A binder for this site on the DUF4945 domain-containing protein from Bacteroidales faces a mixed chemical problem: an exposed strand with backbone groups to satisfy, glycine-containing loops, and hydrophobic side chains scattered among charges of both signs.

Target sequence: MKRILYFFSVMLCILAVTGCQDRDIIDFKDGVSLPPVTDLKSSLTPDNDAVLEWKLPSAIPEEIQRPLSVYVQVYKGAVLEHQISLECEPTSWEYTLKEPESKYRIVVKVQGMLKEKPYGQSDEIYSLGQTVSIN

Starting minibinder, 70 residues: DREFLRREFREFAPRDAEELFRRYRNRLRGVREENVEMRDFVEDGRRGRNLYFYFEEGGRPATFILQRAQ

Modelled complex:
């Protein structure tokens, strides 16, 4: 039994119960997908800068505009401490750790814009996040 | 992680979505919070909210969109 399918079933039942059937319409749609970054690596400088490096996907759907962006989320423990969208297809990024001994988890996603905005959907899409841990 | 998603679902349906997401947290264990995004839309006078789920299926990237619209 797929956990994603179970999640969708639960969400649908819940929304149907709470949303008044004659006002809210709930629908599933397939979306355009982006491949994730590959070869994601991290290193730590003597000055406590996290240096991340990755490769961007070479093949993407025709529906996606170039250049791609990269969306980075920095978690310190359970707290999202920083997030940034890096433009023009970068392959590296540096972040100074505010508390160098804390546990960090940095998530890197490919971010893309659809050439034509779908009806009732965002023209901005993301890939599955790839993650590196520090400490 | 949980607090980030709780905030997002709160804006989507605060009376029910926040409580329901908390209630089903253990059943959502395989879904990482950073791979779920929520966005509002307004088109042709209709208002709605989309939940984007990013994952891999058979080694390929896949995206499902759950839409709730008025």
């Amino acid at each position: 039994m797929k956990r994603i399918l179970y999640f969708f079933s639960v969400m649908l039942c819940i929304l149907a119960v709470t949303g008044c059937q004659d006002r809210d319409i709930i629908d599933f749609k397939d979306g355009v997908s982006l491949p994730p970054v590959t070869d994601l690596k991290s290193s730590l400088t003597p000055d406590n800068d996290a240096v991340l490096e990755w490769k961007l996907p070479s093949a993407i759907p025709e529906e996606i505009q170039r250049p791609l962006s990269v969306y980075v989320q920095v978690y310190k423990g359970a707290v999202l401490e920083h997030q940034i969208s890096l433009e023009c297809e970068p392959t590296s990024w540096e972040y100074t750790l505010k508390e160098p001994e804390s546990k960090y988890r940095i998530v890197v996603k490919v971010q893309g814009m659809l050439k034509e905005k779908p009806y009732g959907q965002s023209d901005e899409i993301y890939s599955l996040g790839q993650t590196v841990s520090i400490n | 992680d949980r607090e980030f998603l709780r905030r997002e679902f709160r804006e989507f349906a605060p009376r029910d979505a926040e409580e329901l997401f908390r209630r089903y947290r253990n059943r959502l264990r395989g879904v990482r919070e950073e791979n779920v995004e929520m966005r509002d839309f307004v088109e042709d006078g209709r208002r709605g909210r989309n939940l984007y789920f990013y994952f891999e299926e058979g080694g390929r990237p896949a995206t499902f969109i759950l839409q709730r619209a008025q």

All structures and effects were computed rather than measured, by comparing predicted interfaces. Each step made substitutions in the template, the best binder so far.

## Step 1: Helix 2 and a loop

With p.Phe21Glu and p.Asp44Trp, the modelled interface deteriorated sharply. Binder Asp44 had hydrogen-bonded to target Tyr119, and tryptophan lacks its acceptor oxygens. Binder Phe21 had no steady target contact, so any effect there was probably indirect. No reliable pose emerged to show new contacts.

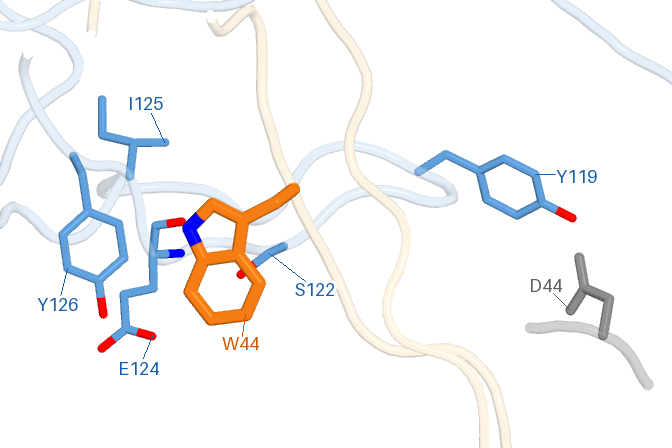
The p.Asp44Trp substitution overlaid on the template pose near target Tyr119 and Ser122, with the old side chain gray, the new orange and target residues blue. Only one of the repeated predictions is pictured each time, with dashes for its possible hydrogen bonds; the discussion ignores those that don't recur across predictions.

## Step 2: Helix 1 and two strands

The modelled interface deteriorated with p.Phe12Glu, p.Glu37Ala and p.Tyr54Glu, leaving the pose uncertain. Alanine could not replace binder Glu37's salt bridge to target Lys109, and glutamate removed the ring that lay against target Tyr126 and Ser127. Binder Phe12 had no consistent contact.

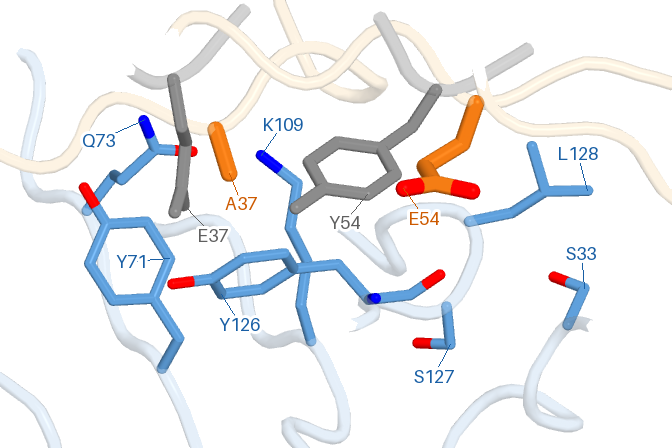
The p.Tyr54Glu and p.Glu37Ala substitutions with target Lys109, Tyr126 and Ser127.

## Step 3: Acidic loops and strand 3

Combining p.Glu34Asn, p.Asp44His and p.Phe64Asp made the modelled interface deteriorate greatly. Binder Glu34 had formed a salt bridge with target Arg105, packed against Val107 and hydrogen-bonded through its backbone to Lys109; binder Phe64 only grazed the target. Losing the loop carboxylates may have mattered, though no dependable pose was obtained.

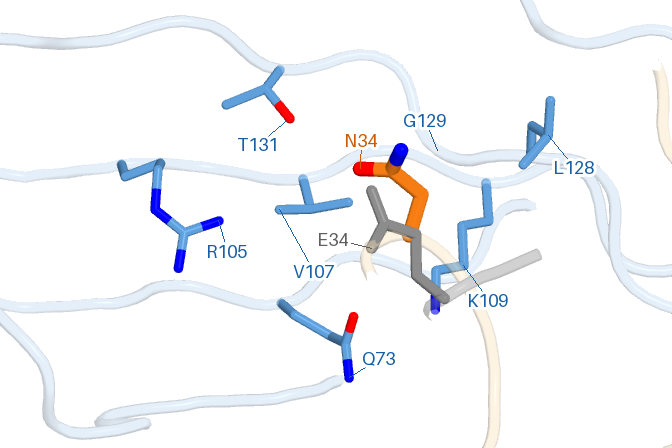
The p.Glu34Asn substitution with target Arg105, Val107 and Lys109.

## Step 4: Exchanging rings and acids

After p.Asp44Phe and p.Tyr54Asp, the modelled interface deteriorated severely, and the binder could not be placed reliably. Phenylalanine cannot reproduce the hydrogen bond to target Tyr119, while aspartate offers little surface for packing against target Tyr126. Either loss could have contributed.

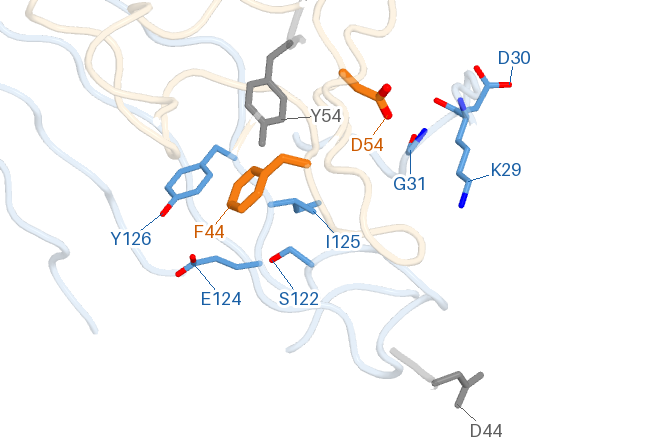
The p.Tyr54Asp and p.Asp44Phe substitutions overlaid on the template pose, with target Ser122 and Tyr126.

## Step 5: Strands 2 and 3

The pair p.Leu51Val and p.Gln67Tyr caused the modelled interface to deteriorate. Binder Gln67 had paired backbones with target Asp27 and hydrogen-bonded to the Gly120 backbone; binder Leu51 had no regular partner. A rigid ring may not bridge those target segments as glutamine did, but the new pose was unresolved.

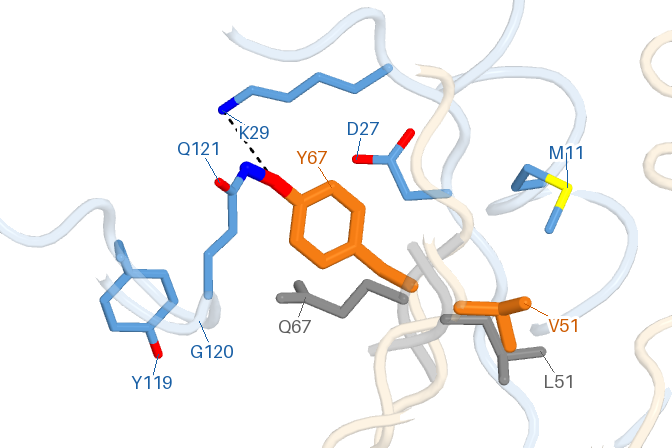
The p.Gln67Tyr and p.Leu51Val substitutions with target Asp27, Lys29 and Gly120.

## Step 6: A charge, a hydroxyl and a proline

With p.Arg29Glu, p.Tyr52Phe and p.Pro61Val, the modelled interface deteriorated and no convincing pose remained. Phenylalanine lacks the hydroxyl through which binder Tyr52, on strand 2, reached the target Ser122 backbone. Binder Pro61, on strand 3, had rested against target Ser33, Leu34 and Pro35, whereas binder Arg29 had no lasting contact.

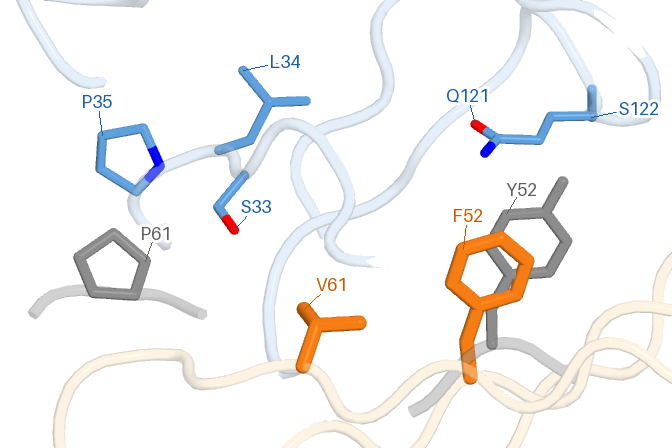
The p.Pro61Val and p.Tyr52Phe substitutions overlaid on the template pose, with target Leu34, Pro35 and Ser122.

## Step 7: Loop charges

Introducing p.Arg32Gln and p.Asp44Lys made the modelled interface deteriorate steeply, with no trustworthy pose. Neutralizing binder Arg32 should have eased repulsion from target Arg105. Any such benefit was perhaps outweighed by reversing the charge of the aspartate that bonded to target Tyr119.

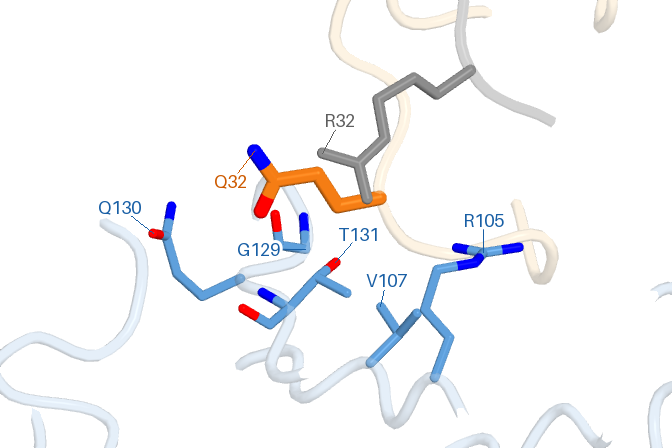
The p.Arg32Gln substitution overlaid on the template pose near target Arg105.

## Step 8: Charged side chains

The modelled interface deteriorated under p.Glu34Tyr, p.Glu37Phe and p.Arg68Asn. The original residues had formed salt bridges with target Arg105, Lys109 and Asp24, respectively. Neutral replacements cannot supply that charge pairing, a plausible explanation although their own contacts remained undetermined.

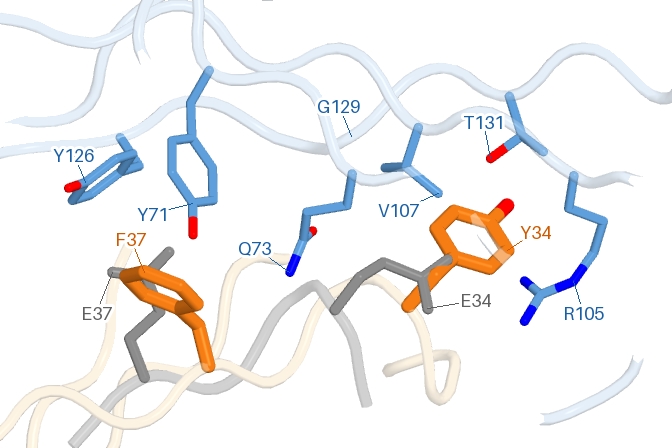
The p.Glu34Tyr and p.Glu37Phe substitutions with target Arg105, Val107 and Tyr126.

## Step 9: Two leucines

With p.Leu20Phe in helix 2 and p.Leu51Lys in strand 2, the modelled interface deteriorated drastically and the pose became uncertain. Neither leucine had steadily touched the target, so contacts did not explain this. The binder's own packing may have suffered.

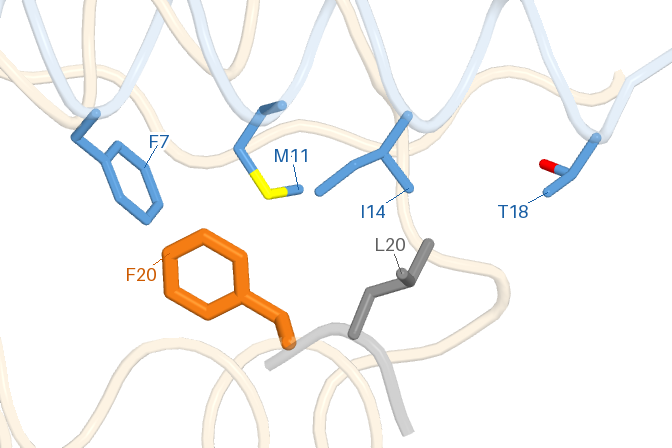
The p.Leu20Phe substitution overlaid on the template pose, with target Met11 and Ile14.

## Step 10: Small polar residues

Following p.Asn35Leu and p.Thr63Asp, the modelled interface deteriorated sharply, without a credible pose. Binder Asn35, in a loop, had touched target Leu128 and hydrogen-bonded to the Gly129 backbone, a bond leucine's side chain cannot make. Binder Thr63 had paired with target Gly31 and bonded to Ser33; aspartate, a poor strand former, may have unsettled that pairing.

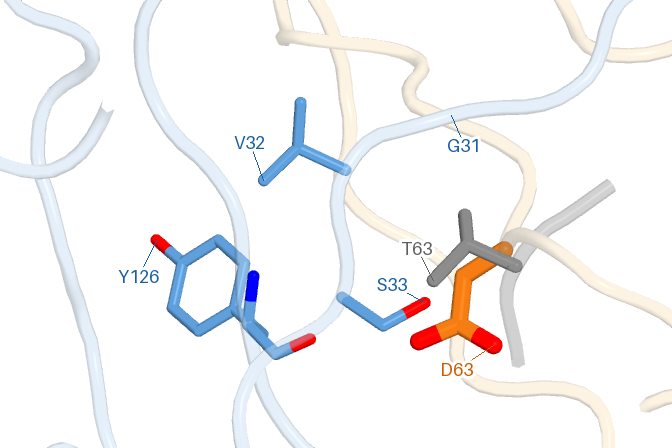
The p.Thr63Asp substitution overlaid on the template pose beside target Gly31 and Ser33.

## Step 11: A loop and strands 1 and 3

Together, p.Asn35Leu, p.Glu37Arg and p.Ile65Met made the modelled interface deteriorate greatly. Besides removing the amide at binder position 35, they turned the partner of target Lys109 positive and replaced the strand-favoring isoleucine paired with target Lys29. Repulsion was one possible cause, but no reliable placement emerged.

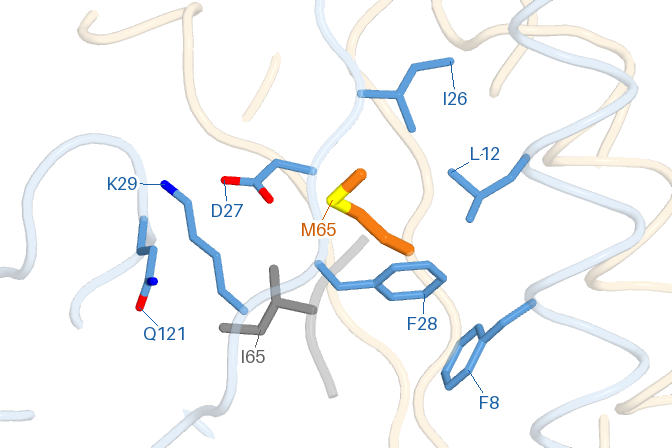
The p.Ile65Met substitution overlaid on the template pose near target Phe28 and Lys29.

## Step 12: Neutralizing loop acids

The modelled interface deteriorated severely with p.Glu34Gln and p.Asp44Ser, and the new contacts could not be assigned. Both replacements stayed polar, suggesting that polarity alone was insufficient opposite target Arg105, Tyr119 or both.

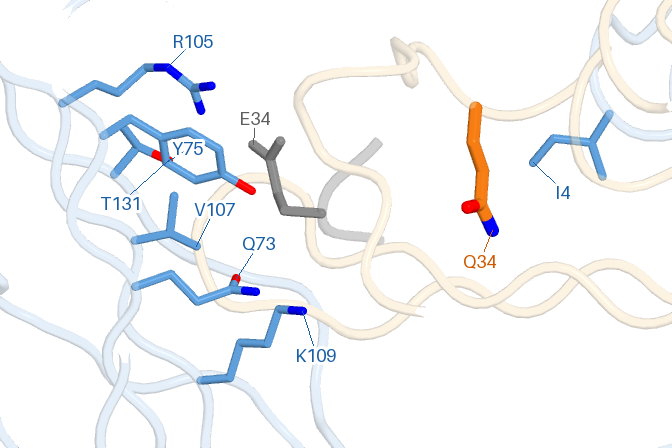
The p.Glu34Gln substitution overlaid on the template pose near target Arg105 and Val107.

## Step 13: Strands 1 and 3

With p.Arg39His and p.Ala69Leu, the modelled interface improved, and this variant replaced the starting design as the template. Binder Arg39 had hydrogen-bonded to target Ser122 and the Glu124 backbone and packed against Ser122 and Tyr126; histidine instead nestled against Gln121 and Ser122. Binder Leu69 kept the backbone pairing with target Ile25 and added hydrophobic contact with it.

Elsewhere, binder Tyr52 gained packing on target Ser122, and binder Tyr54 traded contact with target Ser127 for a hydrogen bond to the Tyr126 backbone. Closer fit may have compensated for arginine's lost bonds, though neither substitution was tested alone.

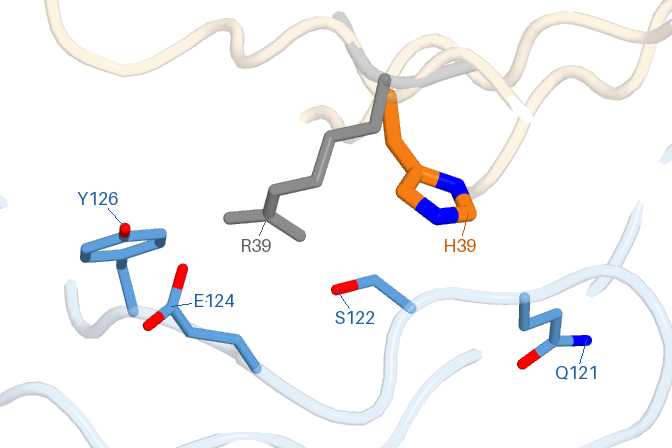
The p.Arg39His substitution with target Gln121, Ser122, Glu124 and Tyr126.

## Step 14: One smaller residue, one larger

Adding p.Asn35Ser and p.Ile65Trp made the modelled interface deteriorate, so neither was kept. Serine preserved the contacts with target Leu128 and Gly129, and tryptophan retained those with Lys29 while reaching Gln121. However, hydrogen bonds from binder Tyr54 to target Tyr126 and binder Gln67 to target Lys29 disappeared, possibly because the bulky ring shifted its neighbors.

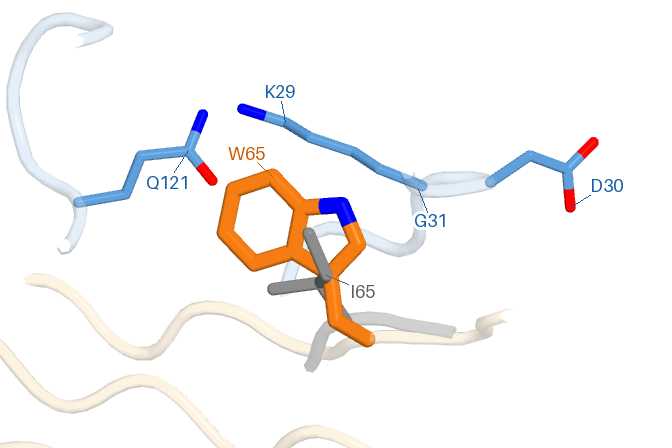
The p.Ile65Trp substitution with target Lys29 and Gln121.

## Step 15: Helix 1 and strand 3

On p.Arg2Lys, p.Arg6Gln and p.Ala62Lys, the modelled interface deteriorated, and the template stood. Binder position 2 exchanged a salt bridge with target Asp30 for packing against Phe28, a ring that binder position 6 now only brushed. Position 62 stayed marginal. Binder Phe9 and Ala13 also lost contact with target Phe28 and Ile26, respectively, suggesting looser helix packing.

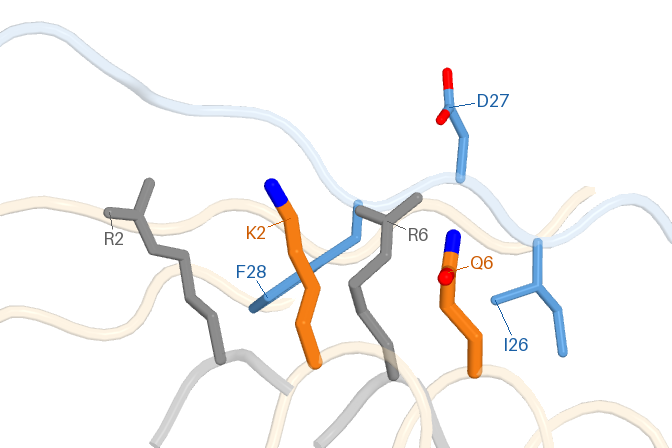
The p.Arg6Gln and p.Arg2Lys substitutions near target Ile26 and Phe28, with the old binder overlaid on the new pose.

## Step 16: Helix 2 and the sheet

The modelled interface improved with p.Tyr24Phe, p.Val42Asp and p.Phe55Asn, and all were retained. Binder Tyr24 had no steady contact, whereas the less polar Phe24 packed against target Phe28. Binder position 42 remained without a partner, and position 55 still only skimmed target Leu128.

Binder Asp16 and Leu20 gained contact with target Ile26, while helix 1 lost packing on Phe28 and its salt bridge to Asp30. Helix 2 may have covered this hydrophobic patch better, but no single substitution could be credited.

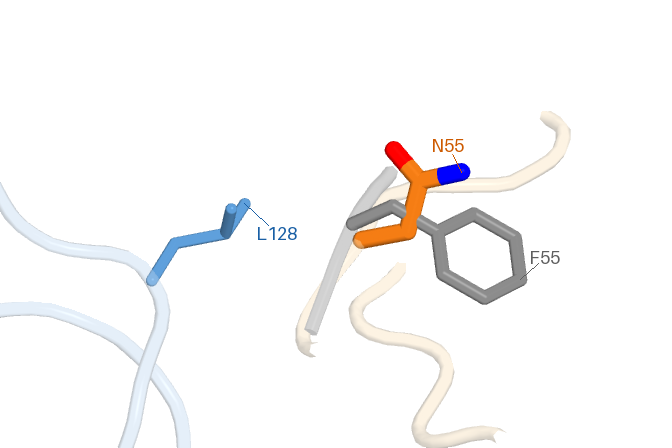
The p.Phe55Asn substitution beside target Leu128.

## The resulting design

The best design carried p.Tyr24Phe, p.Arg39His, p.Val42Asp, p.Phe55Asn and p.Ala69Leu, and its modelled interface improved greatly over the start.

Final sequence: DREFLRREFREFAPRDAEELFRRFRNRLRGVREENVEMHDFDEDGRRGRNLYFYNEEGGRPATFILQRLQ

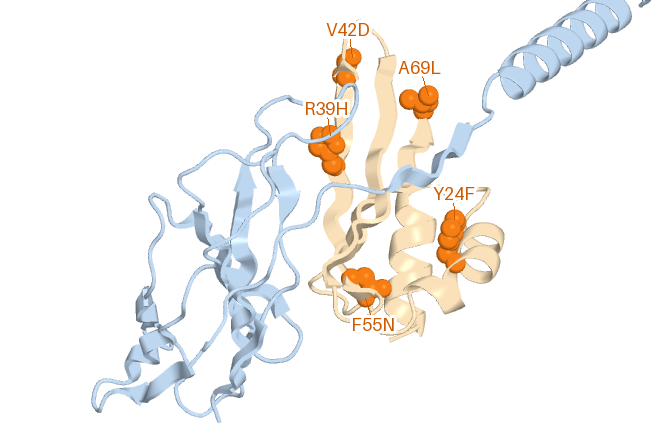
The final complex, with the target pale blue, the binder pale orange and side chains that differ from the start as orange spheres.

## What the predictions favored

The predictions favored a binder strand pairing through positions 63, 65, 67 and 69 with target Gly31, Lys29, Asp27 and Ile25. Hydrophobic side chains accompanied it: binder Leu20 on target Ile26, and binder Phe24, Phe64 and Leu66 on target Phe28.

Complementary charges flanked this core, with binder Glu34, Glu37, Glu43 and Arg68 opposite target Arg105, Lys109, Lys117 and Asp24. Binder His39 supplied compact packing, while the amides of Asn35, Asn50 and Gln67 and the hydroxyls of Tyr52 and Tyr54 reached the target backbone.

The predictions disfavored combinations that removed the acids at binder positions 34 or 37, made Tyr54 acidic, or replaced Asn35, Leu51 or Ile65. Every variant lacking binder Asp44 fared far worse, although that residue showed no steady contact in the final model. Because substitutions always came in groups, these preferences remained inferences about predicted binding.